# Reading a minibinder's interface with a histidine phosphatase

The starting design is a 94-residue minibinder that lays a sheet, several loops and its first helix against a histidine phosphatase family protein from Aliidiomarina.

Target sequence: MAKKRTTVSLIRHGQASFGQKNYDQLSPLGMQQLEHVGAHLAQREEQIDVILRGNLARHEQSVDALLRGYGSSAGSSPDVVEVPEWNEFDHRAVMHAYAQDHAELRAWLANPKPIDTGSRAETQQVMQIFREAVVRWQSGQHDADYAESWPQFLARVDQAWQTTQESIAMHQNVLVLTSGGPISLSVMASLQLPAESLISLNKRLVNGGFTRFLVASEQSSRELLSLNEQQHFGGKFQHLLTYI

Starting binder: SLSKEERIAKVKEFAERAKASIKKEFGDDFVDNGEYVAQFDYYSEMKFTDKKGNRYRVPLFVDFEEGMLMMERKNLDADPHDLDNQLIYPFFLF

Predicted structure:
């Protein structure tokens, strides 16, 4: 059998709440974003052979919205395969583990901030603290503090790719609805980027953006074709462009 | 734990406080466009304009399980890639 190459397109879910539990849902804008992505694919006549997704509610809702925009019907829709290994890492767990060693940070996080003091400076401070929390998670010195350590997250995304590669043996065009963490990690592995790159990549990934890989069905190697395609949110559609 | 109705009321409270904070920041430049675009027991969104005609959206997300709130204010008529202009992320534990 001739060797086969598949285009695997990782798509970041639409704008959503941060919940990992009962409040994990797309915003109304998030639904619009993914309907627009579906319409964009249909207009370009891009074939969809199969859709893989994580099992978070925002992943499921993103696929549903994408298919509405694509114009698929139940009788002509591509198969949708749930792959929980494509789920995001737990941002809150990473923050809480970091905060346990920082009494002032625990107090700061526990003290409700008045919305009228939610300044740009405080926002930047929270983002810096999150960056420090991620560095702690990645360090390897605190793995026992996490239900999912950094190496376990790496292994989980590797498994997501192995499962995806099993699906591509019969397909040319595969979509994967996932989150910024797995997308960033996939780019980092392809380009041999250091762990520090996770936050820099993740903060720029657009909701409904595409990151595409060329994958050989008989090899584990992947070639990055494009990163964070977002032109479908250009011009009159730039009101749909969000990073969260 | 809070009921759905109590969560909706709390989201409305947070949205009104966000509106008050924005009015204070913008002063006479604030032009109220009316009601919130969508309100659920986890989400609200306000839209407003300034006197120069810039359009803003202010989505607000609430995670009642963790007691956290996230909010963004985005100027729809500014550079969409300026993260400092599009992202304001005050986190609260409540």
């Amino acid at each position: 059998m001739a060797k086969k190459r598949t285009t695997v397109s990782l798509i970041r879910h639409g704008q959503a709440s941060f919940g990992q539990k009962n409040y994990d849902q797309l915003s109304p804008l998030g639904m619009q974003q993914l309907e627009h992505v579906g319409a964009h694919l249909a207009q370009r006549e891009e074939q969809i052979d199969v859709i893989l997704r994580g099992n978070l509610a925002r992943h499921e809702q993103s696929v549903d919205a994408l298919l509405r925009g694509y114009g698929s019907s139940a009788g002509s829709s591509p198969d949708v395969v749930e792959v929980p290994e494509w789920n995001e890492f737990d941002h809150r767990a990473v923050m809480h583990a970091y905060a346990q060693d920082h009494a002032e940070l625990r107090a700061w996080l526990a003290n409700p901030k008045p919305i009228d003091t939610g300044s740009r400076a405080e926002t930047q401070q929270v983002m810096q603290i999150f960056r420090e929390a991620v560095v702690r998670w990645q360090s390897g010195q605190h793995d026992a503090d996490y239900a999912e350590s950094w190496p376990q997250f790496l292994a989980r995304v590797d498994q997501a790719w192995q499962t995806t590669q099993e699906s591509i043996a019969m397909h040319q065009n595969v979509l994967v609805l996932t989150s910024g963490g797995p997308i960033s990690l996939s780019v980092m592995a392809s380009l041999q980027l250091p762990a520090e790159s996770l936050i820099s990549l993740n903060k720029r990934l657009v909701n409904g953006g595409f990151t595409r890989f060329l994958v050989a069905s008989e090899q584990s190697s992947r070639e990055l074709l494009s990163l964070n395609e977002q032109q479908h949110f250009g011009g009159k559609f730039q009101h749909l462009l969000t990073y969260i | 734990s809070l009921s759905k109705e109590e969560r909706i009321a709390k989201v409305k409270e947070f949205a009104e406080r966000a509106k008050a904070s924005i009015k204070k920041e913008f002063g006479d430049d604030f032009v109220d466009n009316g009601e919130y675009v969508a309100q659920f027991d986890y989400y609200s969104e306000m839209k407003f304009t300034d006197k120069k005609g810039n359009r803003y959206r202010v989505p607000l997300f609430v995670d009642f399980e963790e007691g956290m709130l996230m909010m963004e204010r985005k100027n729809l008529d500014a550079d969409p890639h300026d993260l400092d202009n599009q992202l304001i992320y005050p986190f609260f534990l409540f």

The binder's first helix meets target Ile115 and Asp116. Its sheet covers the target loop around Gln15 and forms salt bridges to target Arg92, while a binder loop reaches target Arg204 and Tyr243.

All structures and binding outcomes here come from computation, and none has been measured. Each design is compared with its parent, the leading design at that point. Residues belong to the binder unless marked as the target's.

## The first helix and the sheet

Problem: What does A18V, in the first helix, do?

Solution: It is predicted to be tolerated. Ala18 only grazes target Ile115, whereas the larger valine rests against it. The extra nonpolar contact brings no clear benefit, and the parent stays.

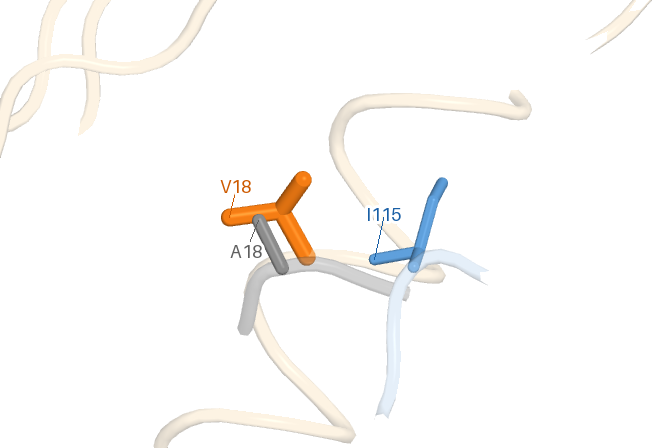
A18V beside target Ile115, with the old side chain gray, the new one orange and target residues blue. These views use one predicted model apiece and draw its polar contacts as dashes; a bond that most other predictions lack is treated as absent in the text.

Problem: How does the loop change F40M fare?

Solution: It gives a predicted gain and becomes the parent. Phe40 hardly reaches target Pro28, but methionine settles against it, perhaps because a flexible chain fits where a rigid ring cannot. Tyr42 also gains a hydrogen bond to the backbone of target Leu26.

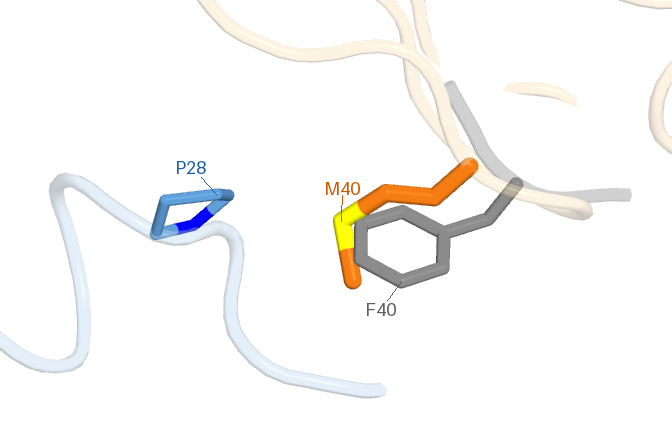
F40M with target Pro28.

Problem: What follows from F61D and L69V in the sheet, with A78Q in a loop?

Solution: The predicted loss is large, and the binder can no longer be placed reliably. In the parent, Phe61 covers target Gln15, Ala16, Ser17 and Ser27, Leu69 touches target Ile115, and Ala78 skims target Gln238. Replacing a broad aromatic face with a small charged group is a plausible cause, though the changes are not separated.

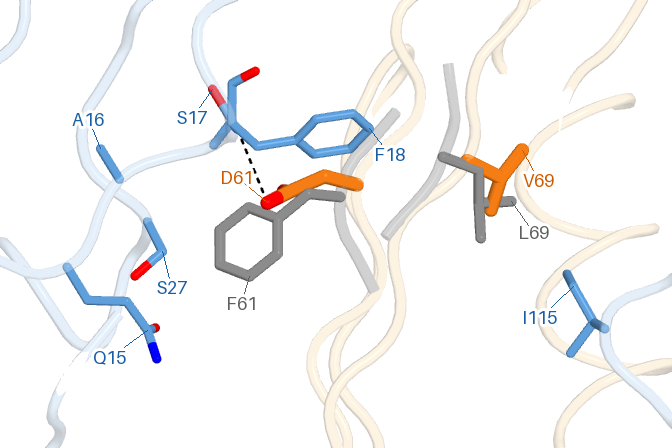
F61D and L69V with target Gln15, Ala16, Ser17, Ser27 and Ile115.

Problem: What happens with S21G in the first helix?

Solution: Predicted affinity is essentially unchanged, so the parent stays. Ser21 lies against target Asp116, while glycine makes no lasting contact. The serine's contribution therefore seems small.

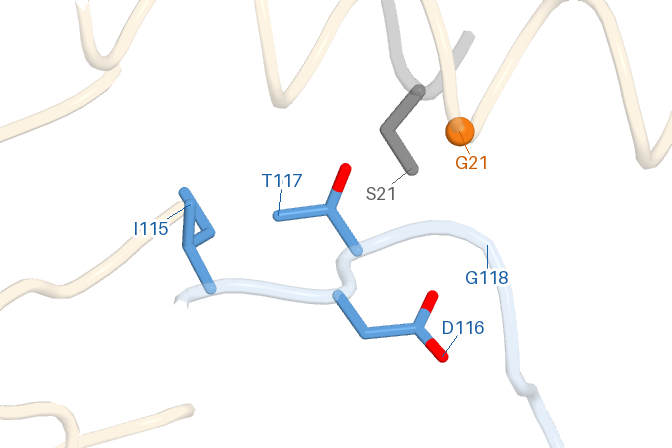
S21G near target Ile115 and Asp116.

Problem: What is the effect of P90L, in the fifth strand?

Solution: It is predicted to be damaging. Both residues touch target Val126, but elsewhere Arg17, Met40 and Arg57 lose contact with target Ile115, Pro28 and Leu29, respectively. A new hydrogen bond from Tyr42 to target Gln25 does not compensate. Proline's restricted backbone may help set how the binder sits.

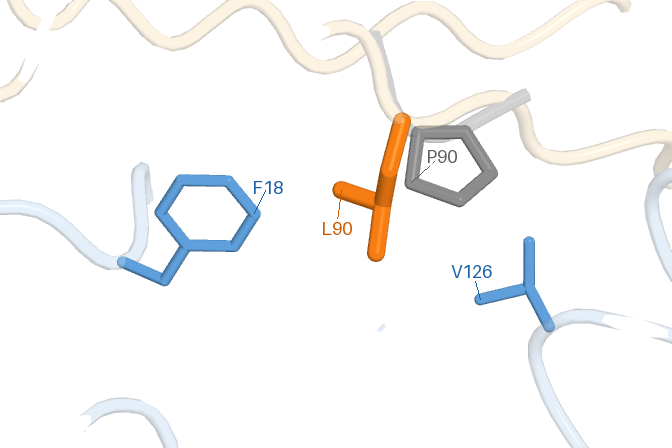
P90L with target Phe18 and Val126.

## The interface's rim

Problem: How does the helix change R17N combine with the loop changes E66N and L76F?

Solution: Predicted affinity is much lower. Asn17 retains little of the arginine's contact with target Ile115. Neutral Asn66 trades the salt bridge to target Arg92 for a backbone hydrogen bond, and Arg57 leaves target Leu29. Additions, including Phe76 against target His239, fail to offset this, and no single change can be blamed.

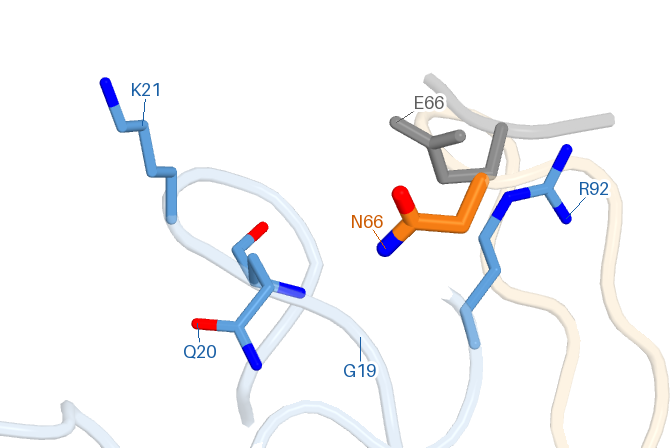
E66N with target Gly19, Gln20, Lys21 and Arg92.

Problem: What comes of A18L in the helix, plus L87A and F91L in the fifth strand?

Solution: The result is a predicted loss. Leu18 and Leu91 both contact target Ile115, but Ala87 gives up the leucine's contact with target Arg120. Neighbouring Ile88 also loses its backbone hydrogen bond to target Thr123, suggesting that smaller side chains leave this strand less well seated.

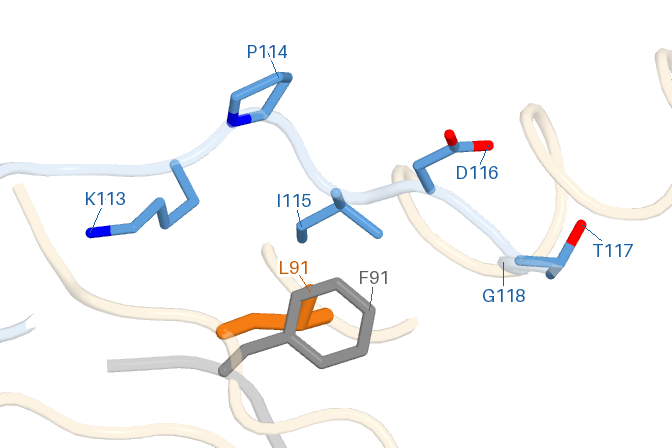
F91L beside the target loop from Lys113 to Gly118.

Problem: How do S21D in the helix and Y42N and P80G in loops fare together?

Solution: They are predicted to be severely damaging, leaving no dependable binding arrangement. Aspartate could repel target Asp116, asparagine lacks the ring that rests on target Gln25, and glycine removes the proline lying against target Gln238 and Leu241. Any of these could contribute.

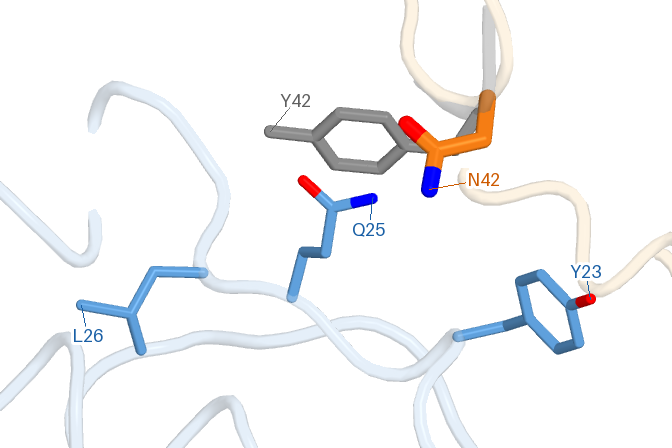
Y42N, overlaid on the parent's pose, with target Tyr23, Gln25 and Leu26.

## The sheet near target Gln15

Problem: What happens when S21G accompanies the strand changes P59Q and M71I?

Solution: There is a large predicted gain, making this the new parent. Pro59 scarcely meets target Gln15, whereas the glutamine amide hydrogen-bonds to it. Ile71 brushes target Ile115, where methionine had no stable contact, and Gly21 only skims target Asp116. Arg57 gains a hydrogen bond to the backbone of target His239. Since S21G alone was neutral, the strand changes probably matter more, but their shares are unknown.

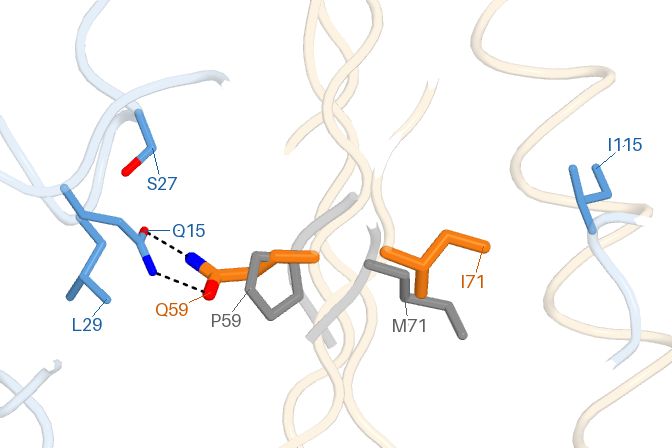
P59Q and M71I with target Gln15, Ser27, Leu29 and Ile115.

Problem: What does R57Q do in the third strand?

Solution: Predicted affinity is lower. The hydrogen bond to target His239 disappears, leaving glutamine faintly touching target Leu29. Arginine's length and hydrogen-bond donors appear better suited to reaching that backbone.

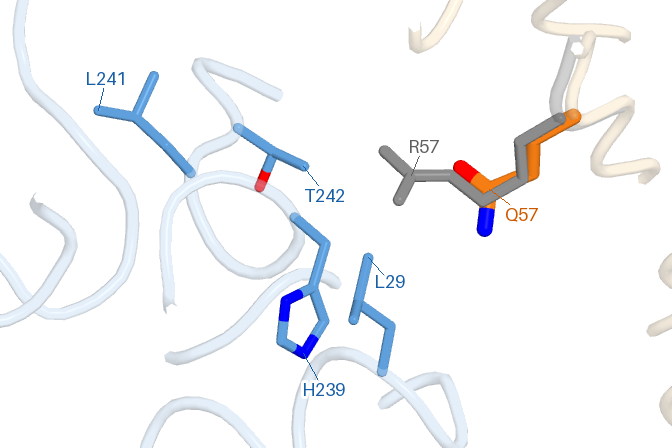
R57Q with target Leu29, His239, Leu241 and Thr242.

## The binder's loops and fifth strand

Problem: What results from P80L, H81D and D84Q, all in one loop?

Solution: The predicted loss is large. Leu80 leaves target Leu241. Asp81 still touches target Tyr243, but the hydrogen bonds to it and to target Arg204 vanish. Gln84 stays against target Arg120 without the backbone hydrogen bond. The binder shifts and several fifth-strand contacts break, so this loop may help position its neighbours.

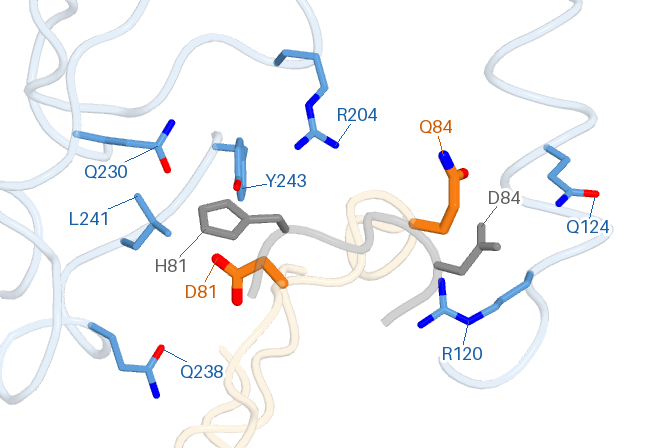
D84Q and H81D with target Arg120, Arg204 and Tyr243.

Problem: How does the helix change F14L fare alongside the loop changes Y42N and H81D?

Solution: The combination is predicted to be damaging. Leu14 has less contact with target Ile115 than phenylalanine did. Asn42 meets target Tyr23 instead of target Gln25 and Leu26. Asp81 keeps the backbone bond to target Arg204 but loses the hydrogen bond to target Tyr243. Each change removes a ring, and their costs cannot be separated.

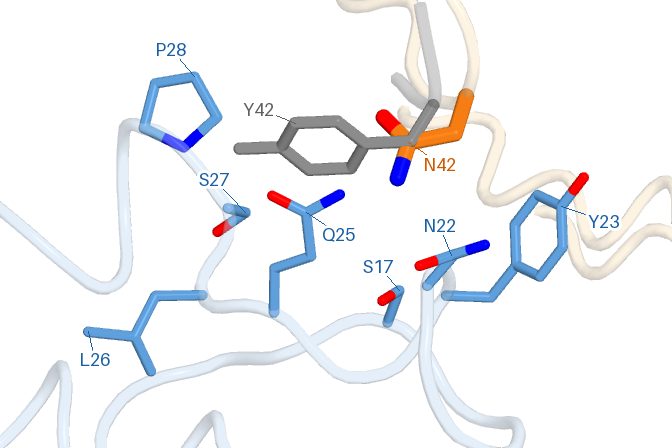
Y42N with target Tyr23, Gln25 and Leu26.

Problem: What about the loop changes M40E, Y42F and E66T?

Solution: They are predicted to be tolerated, and the parent stays. Glu40 largely lets go of target Pro28, but Ala38 takes up that contact. Phe42 loses the hydrogen bond yet spreads across target Ser17, Gln25, Leu26 and Ser27, suggesting that the ring matters more than the hydroxyl. Thr66 forfeits the salt bridge to target Arg92, which seems dispensable in this setting.

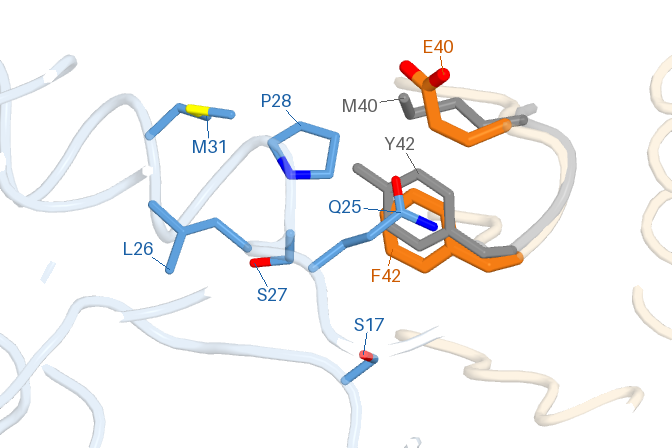
Y42F and M40E with target Ser17, Gln25, Leu26, Ser27 and Pro28.

Problem: What happens when E66T is paired with the strand changes Q59L and I88S?

Solution: Predicted affinity is far lower. Leu59 cannot hydrogen-bond to target Gln15. Ser88 keeps the backbone bond to target Thr123 but loses the nonpolar contact with target Ile244. Thr66 again lacks the salt bridge; because it was tolerated in other company, the strand changes are the likelier causes.

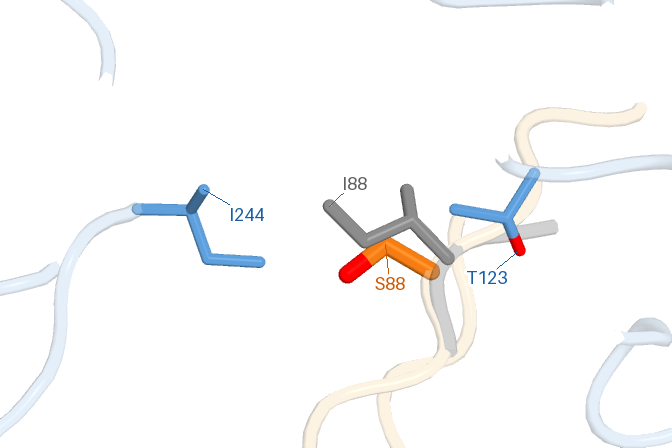
I88S with target Thr123 and Ile244.

Problem: What do G21N in the helix and M40N and H81Y in loops produce?

Solution: Predicted affinity holds about level, and the parent stays. Asn21 hydrogen-bonds to the backbone of target Ile115. Asn40 leaves target Pro28, with Ala38 again filling in. Tyr81 retains the backbone bond to target Arg204 and exchanges the hydrogen bond to target Tyr243 for contact with target Leu241. Asp63 gains a salt bridge to target Arg92, so gains and losses may cancel.

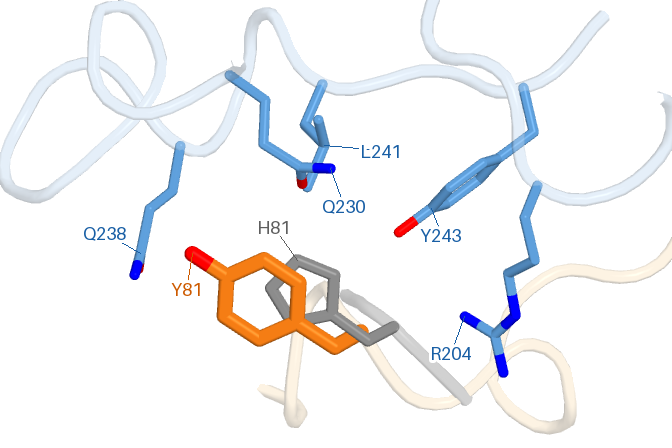
H81Y with target Arg204, Leu241 and Tyr243.

Problem: What is the effect of Q86N in the fifth strand?

Solution: It is predicted to be neutral and is not adopted. Glutamine lightly touches target Tyr243 and Ile244, while the shorter asparagine grazes target Thr123 and Tyr243. Neither amide appears to contribute much.

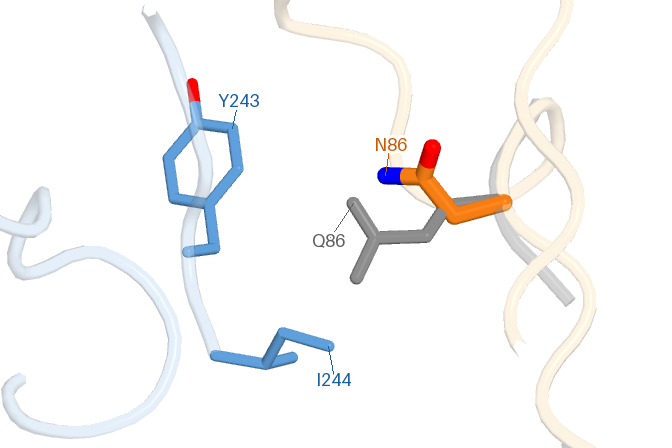
Q86N with target Tyr243 and Ile244.

## The whole interface

The best design overall carries S21G, F40M, P59Q and M71I. Its interface is modelled with confidence, and its predicted affinity is much higher than the starting design's.

Final binder: SLSKEERIAKVKEFAERAKAGIKKEFGDDFVDNGEYVAQMDYYSEMKFTDKKGNRYRVQLFVDFEEGMLMIERKNLDADPHDLDNQLIYPFFLF

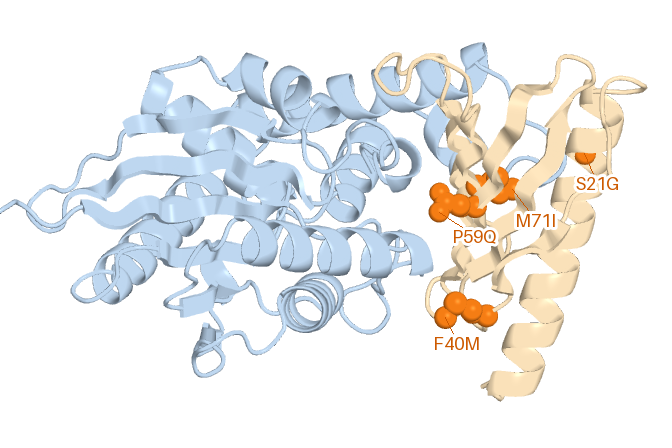
The final complex, with the target pale blue, the binder pale orange and side chains that differ from the start shown as orange spheres.

The predictions favor a long hydrogen-bond donor, arginine, at position 57 and proline at 90, both supported by single changes. Methionine at 40 suits target Pro28 better than phenylalanine, although polar replacements are tolerated in designs where Ala38 covers that spot.

Evidence from combined changes is less certain. It favors glutamine at 59 for target Gln15, aromatic rings at 42 and 61 over the target's Gln15 to Ser27 region, and bulky nonpolar side chains at 87 and 88 for target Arg120 and Ile244. It also supports keeping Phe14, Arg17, Leu69 and Phe91 around target Ile115, and Pro80 and Asp84 in the loop, with histidine or tyrosine at 81.

Positions 18, 21 and 86 allow some variation. The predictions argue against shrinking the nonpolar anchors, placing asparagine at 42 or aspartate at 61 or 81, and breaking the backbone hydrogen bonds to target Arg120, Thr123 and Arg204.